Designing a nanobody against a plant cytokinin-activating enzyme

A protein surface that mixes charged and nonpolar side chains poses a double problem: a binder must cover the greasy parts while giving the polar groups partners to replace the water they lose. Such a site, formed mostly by helices and a loop, was the target here, on cytokinin riboside 5'-monophosphate phosphoribohydrolase from rosids. None of these nanobodies was made or assayed, and every structure and binding effect is a prediction.

Target sequence: MGDDGEMIIKHVHPLNSRFKRVCVFCGSSSGKRNCYREAAVELARELVSRRLDLVYGGGSIGLMGLVSREVHNGGGHVIGIIPKTLMRKEITGETVGEVRPVADMHQRKAEMARHSDCFIALPGGYGTLEELLEVITWAQLGIHDKPVGLLNVHGYYNSLLSFIDKAVDDGFIMPSQRSIIVSAPNAKELVQKLEEYVPVHDGVVAKAKWEAAQMELNASLQTEFYR

Starting nanobody sequence: QVQLQESGGGLVQAGDSLRLSCAASGRTSRIAAVGWFRQAPGKEREFVAGILLIFDSTHYADFVKGRFTISRDNVKNTVYLQMNSLKPEDTAVYYCAAAKKIGNGEEPSDYDYWGQGTQVTVSS

Folding the sequences together gives this model.
């Protein structure tokens, strides 16, 4: 008679993961609160327990260094992608895993996306936000359909989410596009939401949006007109 | 629907260079990535080189690094594979492939459209 066991068994079924590699955006600083470091460690351990490899910016300090070392030490594969011009700035100690040098920041972001099945932002500064918003925009434009997650540690991203909601209310972001971002307060819940993510399609709106996004991408790549 | 047509294959001697072309036609505005693959007799199709149309970001299989260069002409909707210092081991049918979405790009399953292939034969 107990149906509760069926739900528990389904929850711990490891063969259902559709991801192999997760891209993590995070700061080169550890931040002021211990919870940021704790969340980075918890995320790294969640990735290892699900046999997910890490793709990240290649730095050895701050949350980047913490996440990469925890995944590596836990037996996960780590791919760090770093521009040649930033290697001295961002690598100030031992690195772990595979290091892939690239020519510049544009190539860094393109390679991080190519290697990854989904994206997670930990707390961070302008660089983290820039990377996060770019992959969100790429999803909006139809360049990928990979899930994008915010690990909302201690409400760090509350103000950003509120601003995005205002942009939806004021007509700058379509309601269907708000669903590109998922968030959760902890790693386990966030990774579960990413595994369950299904891209949102409004029939008429989604078709029109897809066609417009493809036209803008093609024009942008040819003329840089819309940058 | 996108059609891809390879050209530029042929018979060359070891140490020679060759440039393959992949011309795309149809609804090319939906293409996010292009790759080159090759298949030698009795072997599986293997990744050679890829380019993301975002920033023209390129990547290569380990065995061809430094000898081959992938590039594109955004006006002509054409992707090239410049192959230098060719070896007999490079003998294969070379395929162009295109993807609607960015993926890893190193597996055939990452690609939605394929050309017919062009033969490259490198004699010793």

Numbering runs sequentially along each chain and follows no antibody scheme. In the starting model, CDR2 laid Ile54 and Phe55 against target Trp138, while Leu52 and His59 met target Arg114. From CDR3, Lys101 and Ile102 hydrogen-bonded to the target backbone at Gly142 and Ile143, and Glu106 formed a salt bridge with target Arg114. Each design below was made from the best one so far, called the parent.

The first design combined S57Y/T58N/G103D/N104Y, and predicted affinity decreased sharply. In the parent, binder Ser57 had hydrogen-bonded to target Gln107 and binder Asn104 to target Arg114, while the other two residues only grazed the surface. The mutant could not be placed reliably on the target. Two bulky tyrosines may have disrupted those bonds, but no single mutation could be blamed, and the parent was kept.

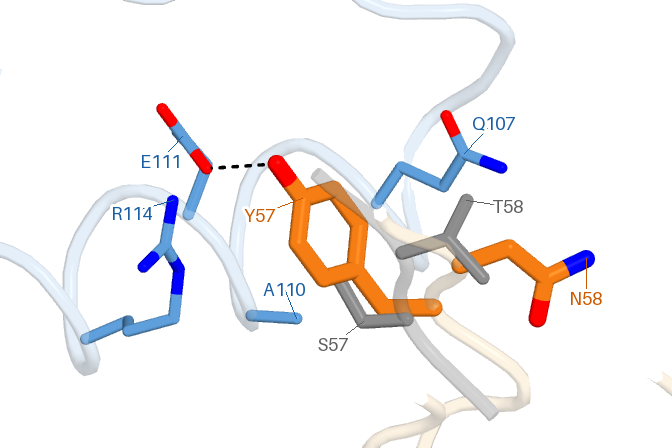
S57Y/T58N near target Gln107, Ala110, Glu111 and Arg114, with old side chains in gray, new ones in orange and target residues in blue. Only one of the repeated predictions is pictured each time, with dashes for its possible hydrogen bonds; the text follows the consensus of the predictions, so the two can differ.

T58F alone was computed to be highly unfavorable. Binder Thr58 had made only glancing contact with target Gln107 and Glu111, yet with phenylalanine there was no dependable model of the complex. Such faint contacts did not explain so large an effect. Threonine stayed.

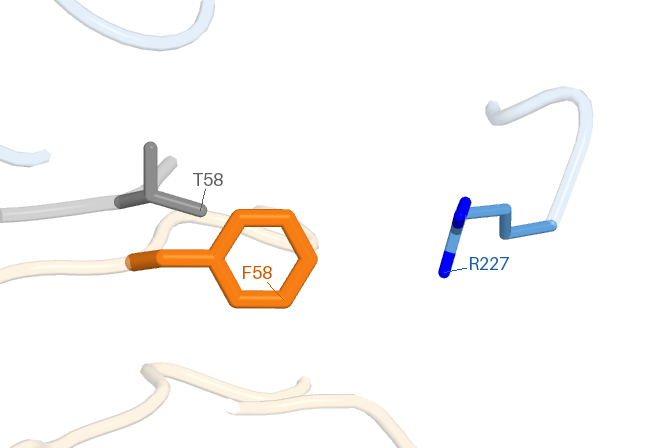
T58F, shown with target Arg227.

With G103S, predicted binding was much weaker. Binder Gly103 had brushed target Arg114 and Lys146, and the serine version had no well-defined binding position. Adding a side chain to glycine can alter the shapes a loop prefers, but the contacts left the cause open. The starting design remained the parent.

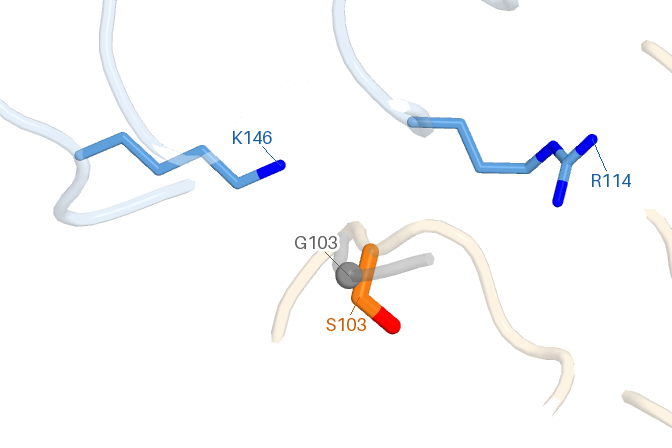
G103S overlaid on the parent's pose, beside target Arg114 and Lys146.

F55Y was predicted to boost binding. Binder Phe55 had rested against target His106 and Trp138, with a backbone hydrogen bond to target Gln107. Tyrosine preserved all of this and also reached target Glu134, touching it and forming a hydrogen bond. Elsewhere, binder Lys101 gained contact with target Asp145. Tyrosine is phenylalanine with a hydroxyl at its tip, so it probably suited this spot by keeping the aromatic fit while offering a donor to the nearby carboxylate. This design became the parent.

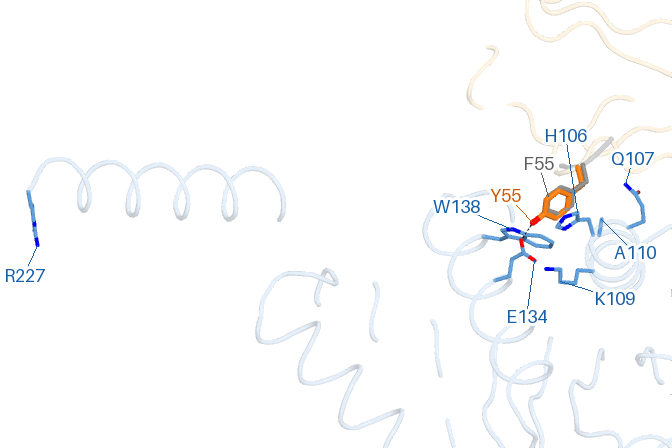
F55Y among target His106, Gln107, Glu134 and Trp138.

The next design carried L53V/S57H/G103R/N104D, and predicted affinity increased. Binder His57 kept the hydrogen bond that serine had made to target Gln107, added one to target Glu111, and lay against both residues and target Ala110. Binder Arg103 formed a salt bridge with target Asp145. Where Asn104 had bonded only to target Arg114, binder Asp104 formed salt bridges with target Arg21 and Arg114, backbone hydrogen bonds with that same Arg114, and a hydrogen bond to target His115. Binder position 53 had no lasting contact before or after.

There were small adjustments too: target Ala110 now met binder Ile54 instead of Leu52, and binder Lys101 lost its contact with target Asp145. Matching charges in CDR3 and fuller packing in CDR2 were both plausible sources of the gain, though their shares could not be separated. All four mutations were carried forward.

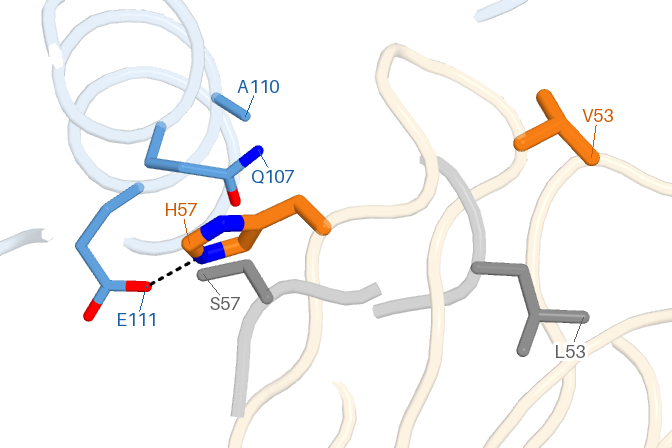
S57H/L53V, with target Gln107, Ala110 and Glu111.

I54L/Y55F/R103P/D104R was predicted to diminish binding greatly. No trustworthy complex emerged, so the explanation had to be inferred from the parent. The mutations removed the hydroxyl that bonded to target Glu134 and the charge paired with target Asp145, and put an arginine where aspartate had faced target Arg21 and Arg114. They also reshaped the side chain lying against target Ala110, Trp138 and Ile143. Any of these could have contributed, and the set was dropped.

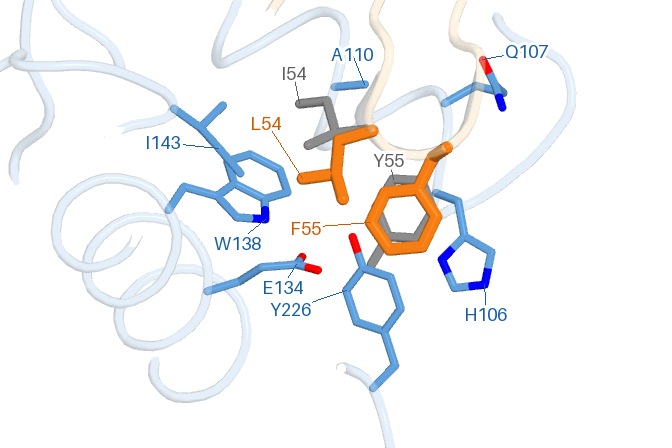
Y55F/I54L overlaid on the parent's pose, near target His106, Glu134, Trp138 and Ile143.

R30K, in CDR1, left predicted affinity about the same. Binder Arg30 had skimmed target Trp210, and lysine skimmed target Glu211 instead as the nanobody shifted its position. Exchanging one long, positive side chain for another at the rim apparently mattered little, and the parent was retained.

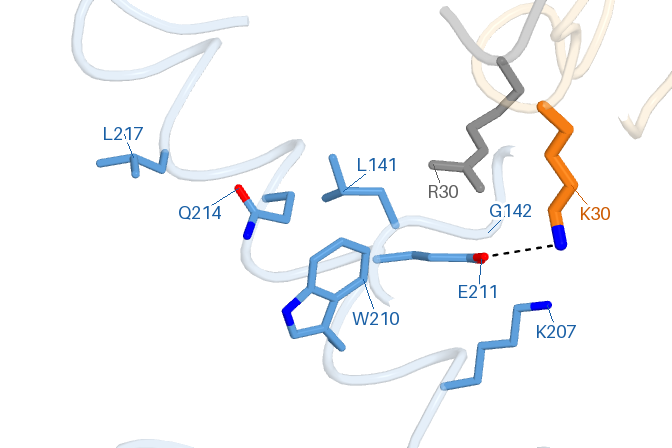
R30K, with target Lys207, Trp210, Glu211 and Gln214.

A32N, also in CDR1, was computed to be favorable. Binder Ala32 had scarcely reached target Ile143, whereas asparagine settled against it. No new hydrogen bond to the target appeared, so the benefit probably came from the longer side chain filling space beside a residue already contacted by binder Ile54 and Ile102. A polar side chain can contribute through its shape as well as its bonding groups. This design became the parent.

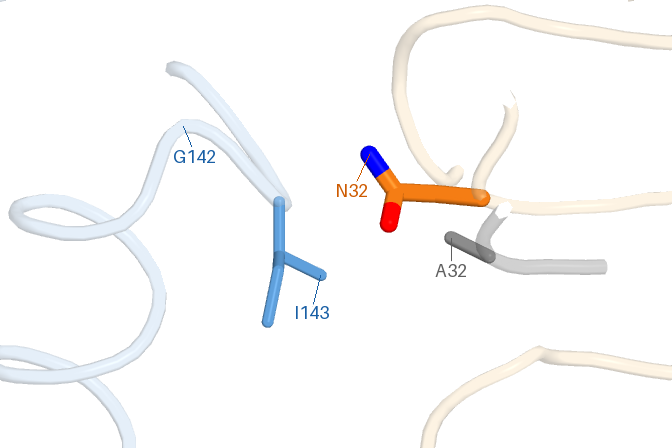
A32N beside target Gly142 and Ile143.

After T58E, predicted binding was essentially unchanged. Threonine and glutamate alike made only marginal contact with target Gln107, and the new charge found no partner. The position could therefore accept at least one longer polar residue, but the mutation was not adopted.

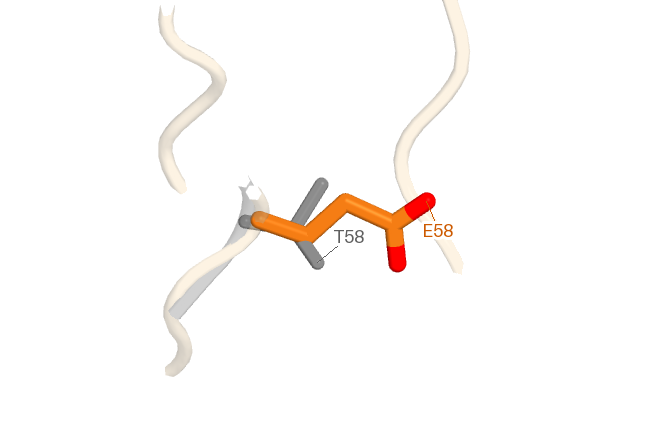
T58E, with no target residue close enough to be drawn.

For R30S/Y55F/R103S/D104T, predicted affinity decreased steeply. Binder Arg30 had only grazed target Val204, but the other three residues had supplied the hydrogen bond to target Glu134 and the salt bridges to target Asp145, Arg21 and Arg114. The mutant had no convincing placement. Loss of those polar pairings was the likeliest cause, here without any charge being reversed. The parent stood.

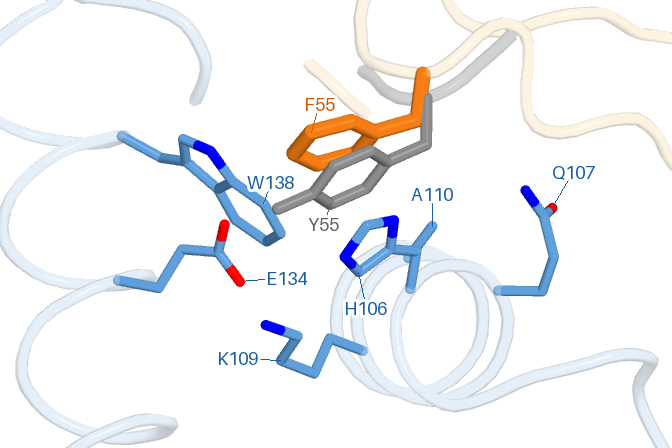
Y55F overlaid on the parent's pose, among target His106, Gln107, Glu134 and Trp138.

L52Y/I54L/Y55L/H57D made predicted binding far weaker. All four CDR2 residues had been in contact: Leu52 with target Arg114, Ile54 and Tyr55 around target Trp138, and His57 with target Gln107 and Glu111. The new arrangement could not be modelled with confidence. Losing the aromatic ring at 55, or bringing an aspartate near the target's negative Glu111, may have been costly, but neither was tried alone. None of the mutations was kept.

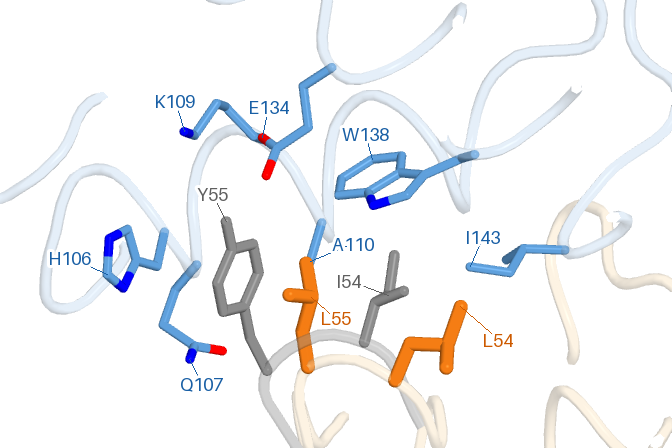
Y55L/I54L overlaid on the parent's pose, with target His106, Ala110, Trp138 and Ile143.

Y55V/T58M/K101R/I102V was computed to be strongly unfavorable. In the parent, binder Lys101 had bonded to the backbone of target Gly142 and leaned on target His144, while binder Ile102 lay against target Arg114 and Ile143. Binder Thr58 had been peripheral. Valine at 55 was presumably too short to span the target's His106, Glu134 and Trp138 as tyrosine had, although without a reliable complex or separate mutations the damage could not be apportioned. The parent was unchanged.

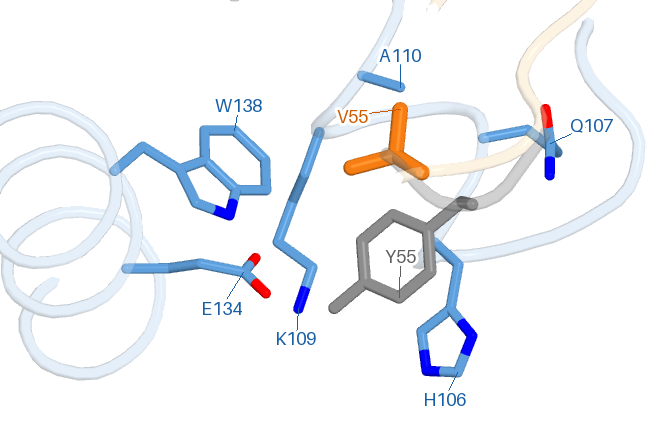
Y55V overlaid on the parent's pose, near target His106, Glu134 and Trp138.

R30S by itself was computed to be neutral. The faint contact between binder Arg30 and target Val204 disappeared, and serine made no stable replacement. This suggested that the large loss with R30S/Y55F/R103S/D104T had come from among the other three mutations. Arginine was retained.

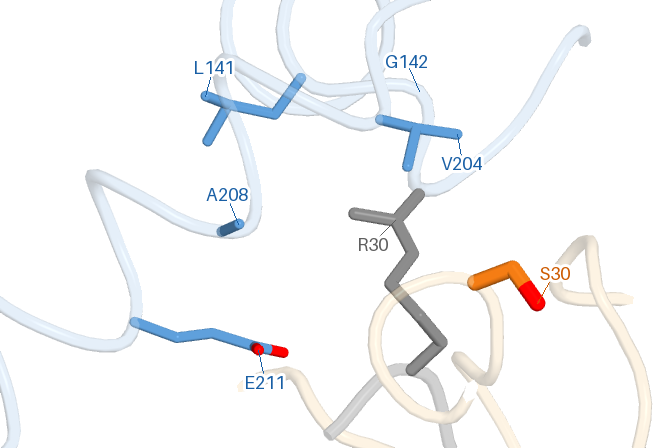
R30S, with target Val204, Ala208 and Glu211.

With D104Q, predicted affinity decreased greatly. Glutamine kept the backbone hydrogen bonds with target Arg114 and could still hydrogen-bond to target Arg21, but both salt bridges and the bond to target His115 were gone. Binder Ile102 also lost its packing against target Arg114. Because this mutation came alone, it gave direct evidence for the value of Asp104: a longer, neutral amide apparently could not replace a compact carboxylate beside two arginines. Aspartate stayed.

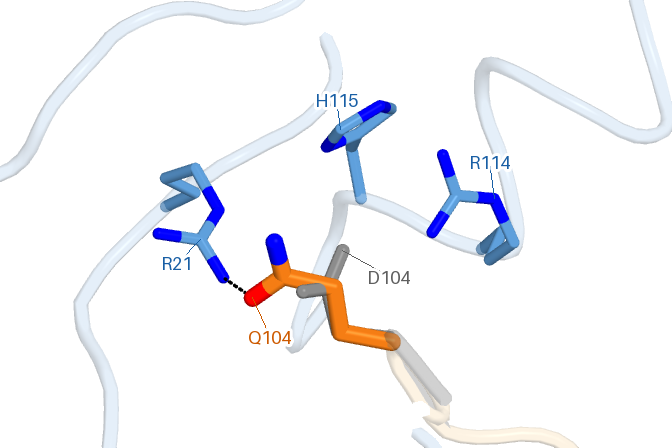
D104Q beside target Arg21, Arg114 and His115.

The best design overall carried A32N/L53V/F55Y/S57H/G103R/N104D. Its predicted binding was much stronger than that of the start, and its interface was modelled with confidence.

Final nanobody sequence: QVQLQESGGGLVQAGDSLRLSCAASGRTSRINAVGWFRQAPGKEREFVAGILVIYDHTHYADFVKGRFTISRDNVKNTVYLQMNSLKPEDTAVYYCAAAKKIRDGEEPSDYDYWGQGTQVTVSS

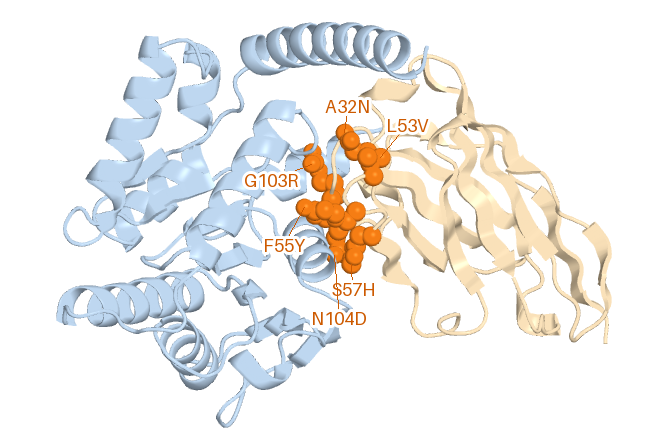
The whole final complex, with the target in pale blue, the binder in pale orange and side chains that differ from the start as orange spheres.

In the binder's CDR3, the predictions favored charges complementary to the target. The clearest case was Asp104, facing target Arg21, Arg114 and His115, accompanied by Glu106 against target Arg114 and Arg103 against target Asp145. Binder Lys101 and Ile102 held the backbone of the target loop. In CDR2 they favored an aromatic ring with a hydrogen-bond donor at 55, to meet target Trp138 and Glu134, alongside aliphatic residues at 52 and 54 and His59 against target Arg114. Binder His57 supplied packing and hydrogen bonds, though like Arg103 it was favored only as part of a group. In CDR1, asparagine at 32 was preferred to alanine beside target Ile143.

The predictions argued against giving up the carboxylate at binder position 104, against Phe58 or Ser103 in the starting design, and against the combinations that replaced Tyr55 along with other contact residues. Binder position 30, at the edge of the site, tolerated both substitutions tried and offered no predicted gain.